# Substitutions in a minibinder against an XRE family transcriptional regulator

The target was an XRE family transcriptional regulator from Actinomycetes.

Target sequence: MGRFRTDDAPELIRAARLDAGLSRVQLAQRAGLSESVLTQVESGARAVSDELLEAVLRAAGYRPSLPVAMQADKILACAESHGLSNLRVFGSSVRGEDDFDSDIDLLVTPSTSSDLFDLALFVDDVERLTGFPTDVVSDSPLPAQLADAAREAVPL

Starting binder sequence: SKEAEKARDRLLEVIREIRERADALDDDGDPDLRRQKRALARYLDKIERELDEYMKLAEIADDDEVEEIVEAILGFILQLFFGRKLPRQ

This is the structural model for those sequences.
């Protein structure tokens, strides 16, 4: 199974391409594809492999800010199911500095009944939903190095 | 420095204990627990990678800052570790 769901390829590719301000011709050239093939993939008329989807998304500059915004409600629901509240985003995506190789950085408040399994499962859920490596930090206690980042953090 | 290295060794020891306790959980016929154990292993792997990055920073930056980071990680890991799903040793 690849990083990104091939069933989502039309939506992901279009979102990434438009975010980057690229025409289909420009993206196709970056990805080493003909415009015809890219158009078929983006419309859903042509299936993609896991490897091709990742290559096209990399060429389009797909970045954590996009799936975090597109799937905010699902990510919030996952956090709630694990007893995690006060979900916030920090790091490069808040500053608009994220790129294809960036991680998602999240800050949460665990409930008194939450444990390491809950935190680990939430990370796994977000990575599955978004295709990006995800770091989740508890604010209880908040590491001193993250005080400024927590101050900048924004709710999902 | 010796203090940052001591903090690293303490954190690695706690991580090793968590892995052992998770491995000891009987997951026969329990796919949910199996998923939880895999997720935990991946999460601990992430922490170990971050620790390695912080220790590299200690070679070229403020050793006191690295020690504080490592101790904070250890603190929240221990707070969550005493949750109900892991057996005590």
């Amino acid at each position: 199974m690849g990083r990104f769901r091939t069933d989502d390829a039309p939506e992901l590719i279009r979102a990434a391409r438009l975010d980057a301000g690229l025409s289909r011709v420009q993206l196709a050239q970056r990805a080493g594809l003909s415009e015809s093939v890219l158009t078929q993939v983006e419309s859903g008329a042509r299936a993609v492999s896991d490897e091709l989807l990742e290559a096209v998304l990399r060429a389009a500059g797909y970045r954590p800010s996009l799936p975090v915004a597109m799937q905010a409600d699902k990510i919030l629901a996952c956090a709630e199911s694990h007893g995690l509240s006060n979900l916030r985003v920090f790091g490069s995506s808040v500053r608009g500095e994220d790129d294809f190789d960036s991680d998602i950085d999240l800050l949460v408040t665990p409930s008194t009944s939450s444990d390491l399994f809950d935190l680990a499962l939430f990370v796994d859920d977000v990575e599955r939903l978004t295709g990006f490596p995800t770091d989740v930090v508890s604010d209880s206690p908040l590491p001193a190095q993250l005080a400024d980042a927590a101050r900048e953090a924004v709710p999902l | 420095s010796k203090e940052a290295e001591k903090a690293r060794d303490r954190l690695l020891e706690v991580i090793r204990e968590i892995r052992e306790r998770a491995d000891a959980l009987d997951d026969d016929g329990d796919p949910d627990l199996r998923r939880q154990k895999r997720a935990l292993a991946r999460y601990l792997d992430k922490i170990e990678r971050e620790l390695d990055e912080y220790m590299k920073l200690a070679e070229i930056a403020d050793d006191d800052e690295v020690e504080e980071i490592v101790e904070a990680i250890l603190g929240f890991i221990l707070q969550l570790f005493f949750g109900r799903k892991l057996p005590r040793q």

All structures and outcomes described here were predicted computationally, and none was measured.

Step 1. E3A and R84K were made in the starting binder. E3, in helix 1, had no stable target contact, and the loop residue R84 only grazed target D115. The pair likely favored complex formation, and the variant became the current lead. Neither new residue held a contact, but the binder shifted: its L33 met target F117 and its Q79 hydrogen-bonded to the backbone of target S138, while its A72 left target P143. Any benefit was probably indirect.

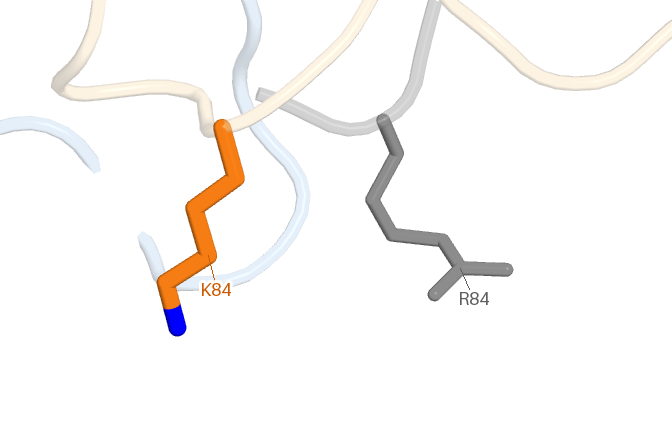
R84K, with the old binder overlaid on the new pose, the old side chain gray and the new one orange; target residues, blue in other close-ups, are too distant to appear. Each close-up shows one of several predicted models, with close polar atoms joined by dashes; the description keeps to bonds found in a majority of the models.

Step 2. K2S, E50Q and F81Y changed a position in each helix. E50 sat near the like-charged target D135, whereas K2 and F81 had no persistent partners. On a quick pass, the set seemed to hurt predicted binding and was dropped. Q50 just brushed D135, and S2 and Y81 made no lasting contact. The pose moved, separating binder Y43 from target V123 and undoing the L33 contact and Q79 hydrogen bond gained in step 1. Those losses may have outweighed any relief of charge repulsion.

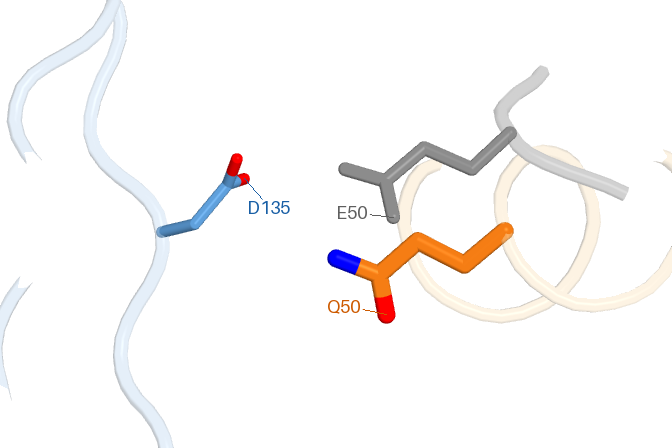
E50Q beside target D135.

Step 3. F82V and P87K came next. F82, in helix 3, lay against target P110, L119 and S138, and the loop residue P87 rested on target F117. Modelled binding by this variant trailed that of the current lead. Neither replacement kept a contact, and the binder repositioned. Valine was probably too short to fill in for the ring, and lysine may have suited the aromatic F117 poorly, though the effects were not separated.

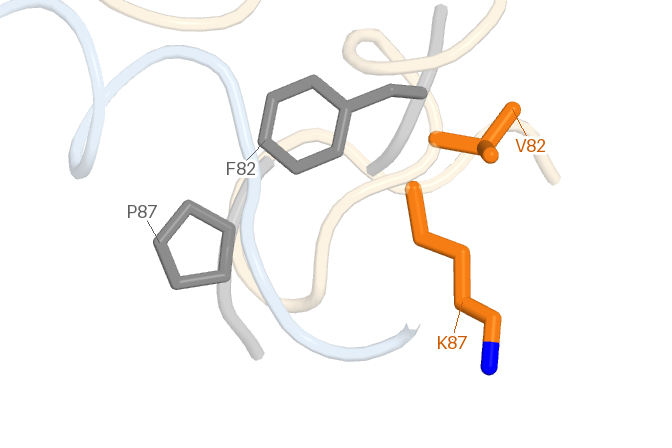
F82V and P87K, with the old binder overlaid on the new pose and no target residue near enough to draw.

Step 4. K46F was paired with Q79R. K46, in helix 2, formed a salt bridge with target E127. Q79, in helix 3, touched target V137, S138 and P143 and hydrogen-bonded to the backbone at S138 and P141. With both in place, the binder was predicted to underperform the current lead by a wide margin. In a shifted pose, F46 lay against target D135 and R79 had only a hydrogen bond to the backbone of target S140. Trading a charge pair for a nonpolar ring beside an acid was a plausible cost, as was losing the glutamine's fit.

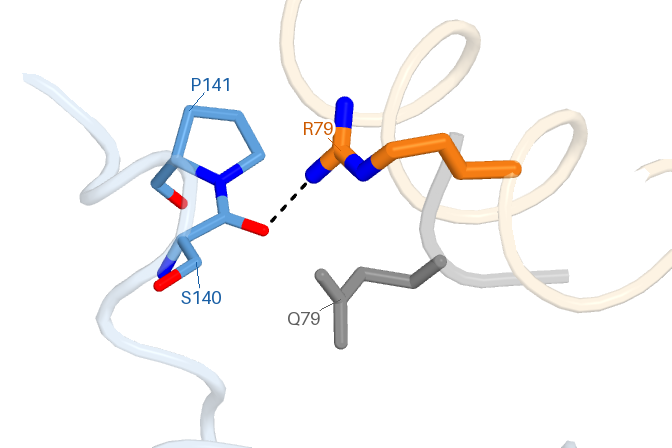
Q79R near target S140 and P141, with the old binder overlaid on the new pose.

Step 5. Y43R and L86V altered helix 2 and the C-terminal loop. Y43 had covered target L116, A120 and V123, and L86 had leaned on target F117. The substitutions likely disfavored complex formation strongly and were discarded. The pose changed, with R43 hydrogen-bonding to the backbone of target V136 and V86 scarcely reaching target D115. A polar bond apparently could not make up for lost cover over the target's hydrophobic helix.

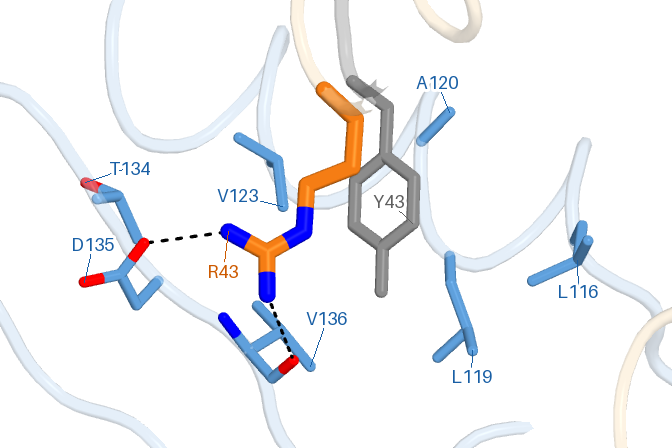
Y43R among target L116, L119, A120, V123 and T134 to V136.

Step 6. Q36K and E50Q in helix 2 were combined with F76L in helix 3. Q36 lay on target F117 and L121, E50 still faced target D135, and F76 had no regular partner. At a quick pass, the combination seemed to help predicted binding, and it became the current lead. K36 kept the same neighbors, Q50 hydrogen-bonded to D135, and L76 lightly touched target L119, V136 and S138. Turning a repulsion into a hydrogen bond was a reasonable explanation, but E50Q had also been in the losing set of step 2 and could not be credited alone.

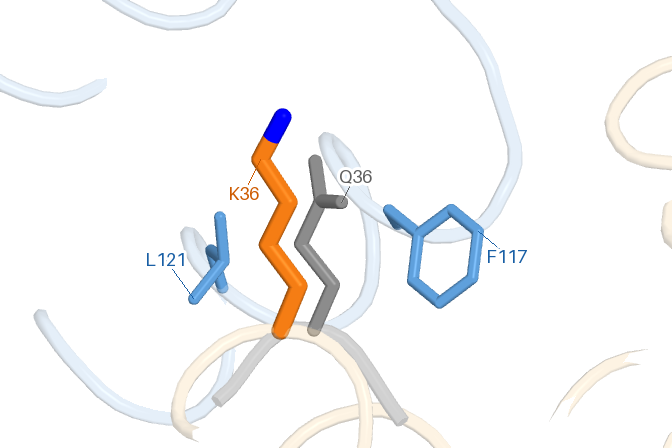
Q36K against target F117 and L121.

Step 7. D62P changed a loop residue with no stable contact, and L76F restored phenylalanine where leucine had skimmed target L119, V136 and S138. Computed binding fell far behind that of the current lead. F76 settled against L119 and S138, while P62 stayed unengaged. The contacts did not explain the drop. The ring may have crowded the interface, or proline may have strained the binder's loop.

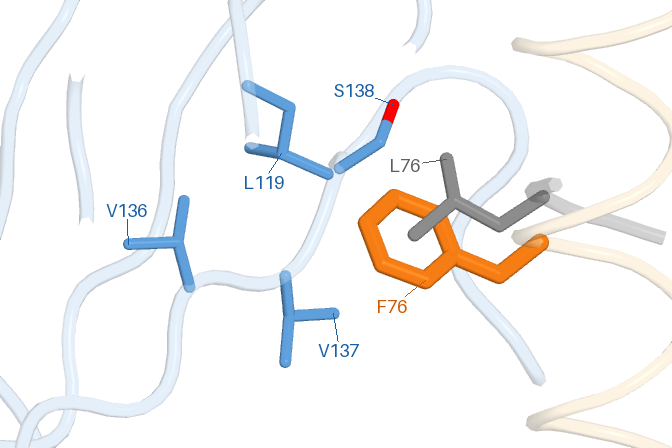
L76F beside target L119, V136, V137 and S138.

Step 8. I18H and Q79T were tried together. I18, in helix 1, touched target L116, and Q79 now hydrogen-bonded to the backbone of target S140. With these substitutions, the binder was expected to underperform the current lead. H18 still met L116, while T79 lost the hydrogen bond and only grazed target L116, L119 and V136. New contacts elsewhere, including a backbone hydrogen bond between binder G83 and S140, did not compensate. A more polar residue against leucine, the shorter reach of threonine, or both may have been responsible.

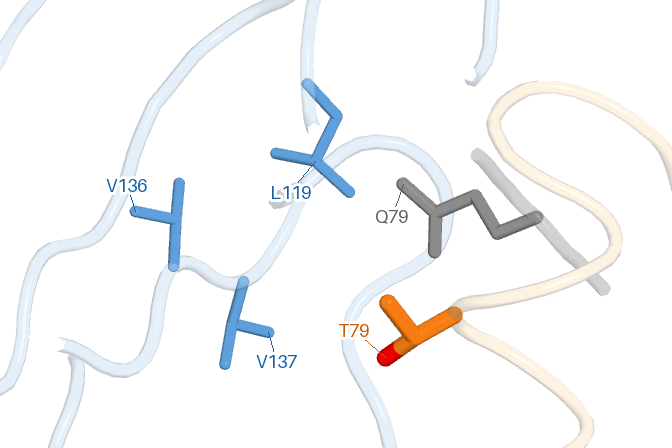
Q79T near target L119, V136 and V137, with the old binder overlaid on the new pose.

Step 9. I69T and A72S put hydroxyl groups on helix 3, where I69 had rested on target Q145 and A72 on target P143. The pair likely favored complex formation and was carried forward in the current lead. T69 touched P143 and Q145 and hydrogen-bonded to the target backbone at A144 and Q145, while S72 stayed on P143. As the pose adjusted, binder R35 gained a salt bridge to target D124, binder K46 bonded to the backbone of target T134, and binder Y54 reached Q145. Small polar side chains seemed to suit a target loop with backbone groups available for bonding.

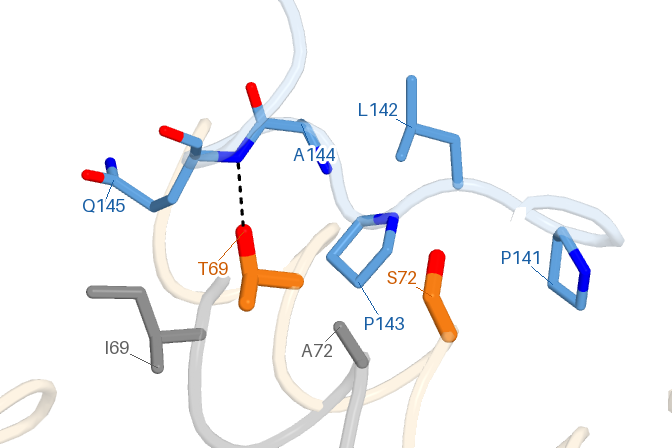
I69T and A72S along target P141 to Q145.

Step 10. I18L and L57K followed. I18 sat against target L116, and L57, in helix 2, was at the edge of contact with target Q145. A quick pass suggested heavy damage to predicted binding, and neither was kept. L18 only brushed L116, and K57 had no lasting partner. Binder Y43 lost target L119, and the contacts that K46 and Y54 had just gained disappeared. The original residues may have helped hold helix 2 in position.

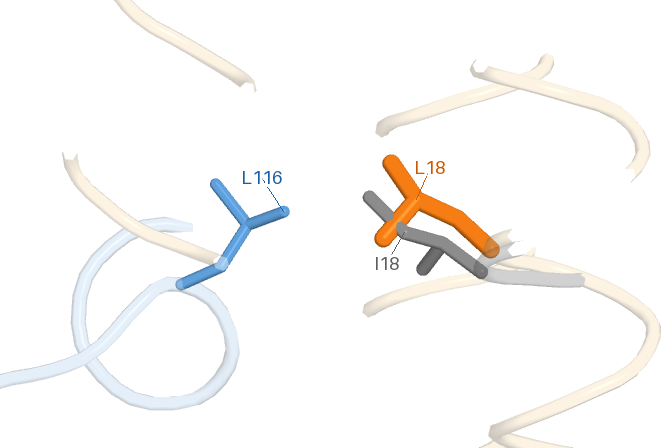
I18L beside target L116.

Step 11. Y43I and Q50H both fell in helix 2. Y43 spanned target L116, L119, A120 and V123, and Q50 hydrogen-bonded to target D135. Predicted binding by the variant lagged far behind that of the current lead. The complex could not be modelled reliably, so no new contacts could be assigned. Together with step 5, this suggested a need for the broad tyrosine ring, although Y43 was never changed alone.

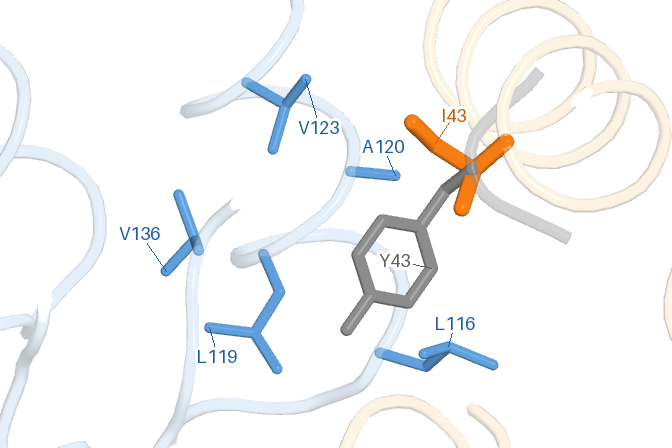
Y43I with target L116, L119, A120, V123 and V136.

Step 12. K46Y was joined by V66I and E68Q in helix 3. K46 lay along target V123, paired with E127 and bonded to the T134 backbone; V66 and E68 grazed target Q145 and A144, respectively. With these in place, the binder greatly underperformed the current lead in the prediction. Y46 touched only target D135. I66 and Q68 drew closer to their partners, and Q68 hydrogen-bonded to the A144 backbone. Losing the lysine's interactions probably outweighed those gains.

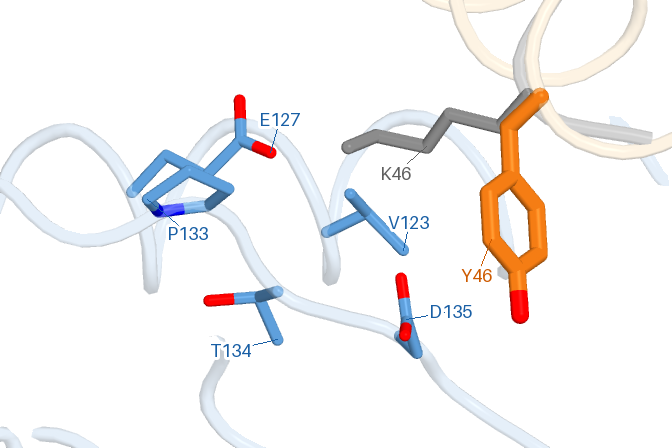
K46Y among target V123, E127 and P133 to D135.

Step 13. V66H and I77A changed helix 3, where V66 skimmed target Q145 and I77 pressed on target L116. Together they likely disfavored complex formation by a large margin. Neither new residue held a contact. The binder moved, bringing its L25 and L86 onto target F117 but giving up the R35, K46 and Y54 contacts gained in step 9. Removing nonpolar bulk next to L116 may have unseated it, though histidine could also have contributed.

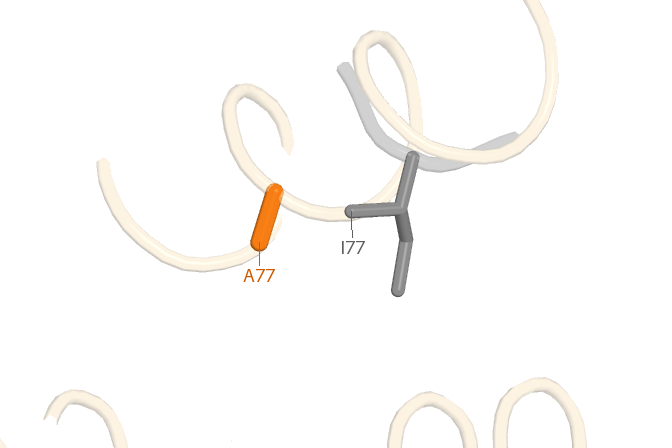
I77A, with the old binder overlaid on the new pose and no target residue within drawing range.

Step 14. K46A and V66Y replaced the lysine that engaged target V123, E127 and T134 and the valine that bordered target Q145. On a quick pass, they seemed to hurt modelled binding severely. Y66 rested on Q145, but A46 had no stable partner. As in steps 4 and 12, a large drop accompanied loss of the salt bridge, pointing to a need for lysine's charge and reach that neither rings nor a methyl group met.

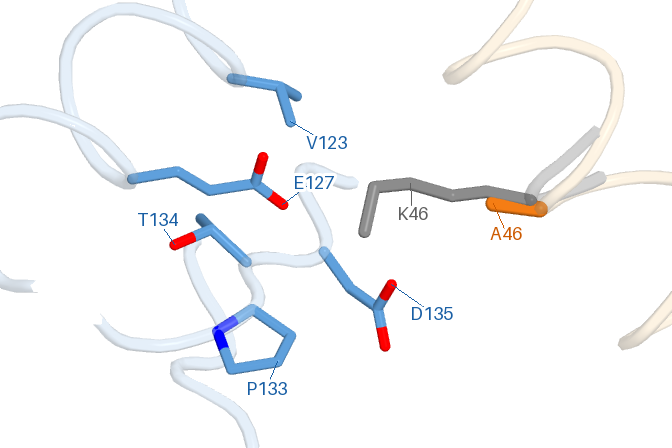
K46A with target V123, E127 and P133 to D135.

Step 15. K37N in helix 2 was paired with E65N in helix 3. K37 lightly touched target F117, while E65 lay against target A144 and Q145 and hydrogen-bonded to the latter. Computed binding by this variant trailed far behind that of the current lead. N37 kept the light touch, but N65 disengaged. Binder T69 lost target P143 and its bond to A144, and binder I18 left target L116. Asparagine at position 65 may have been too short to hold the target loop.

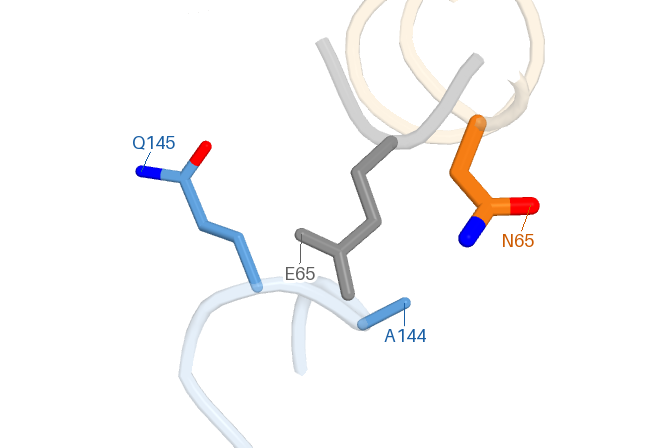
E65N near target A144 and Q145.

The best design overall came from step 9 and carried E3A, Q36K, E50Q, I69T, A72S, F76L and R84K. Its predicted binding was far better than that of the starting binder, and its interface was modelled with confidence.

Final binder sequence: SKAAEKARDRLLEVIREIRERADALDDDGDPDLRRKKRALARYLDKIERQLDEYMKLAEIADDDEVEETVESILGLILQLFFGKKLPRQ

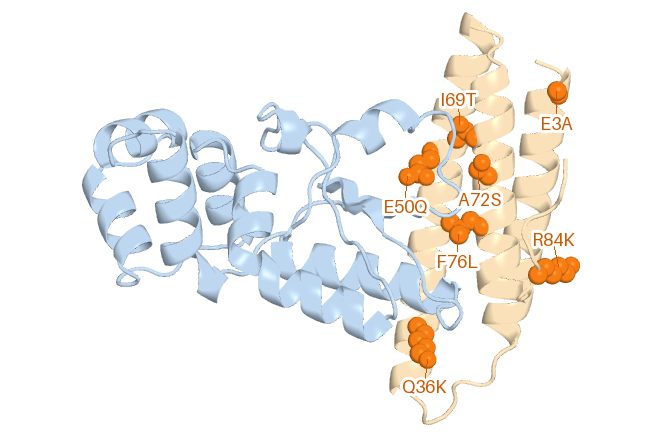
The final complex, with the target pale blue, the binder pale orange and the side chains that differ from the start shown as orange spheres.

Because substitutions always came in groups, preferences at single positions remained inferences. The predictions favored nonpolar cover over the target helix from L116 to V123, supplied by binder I18, A39, L40, I77, L80, F81, the ring of Y43 and the long side chain of K36. They favored positive residues opposite the neighboring acids, with binder R35 and R42 at target D124, R35 also at D125, and binder K46 at target E127. Opposite target D135, the best design had the neutral, hydrogen-bonding Q50.

Along the target loop from P143 to Q145, the predictions favored glutamate at binder position 65 and small hydroxyl-bearing residues at 69 and 72, with leucine at 76 beside target S138. They went against variants that replaced Y43 or K46, altered I18, or shortened E65, I77 or F82. Added contacts elsewhere repeatedly failed to offset such changes.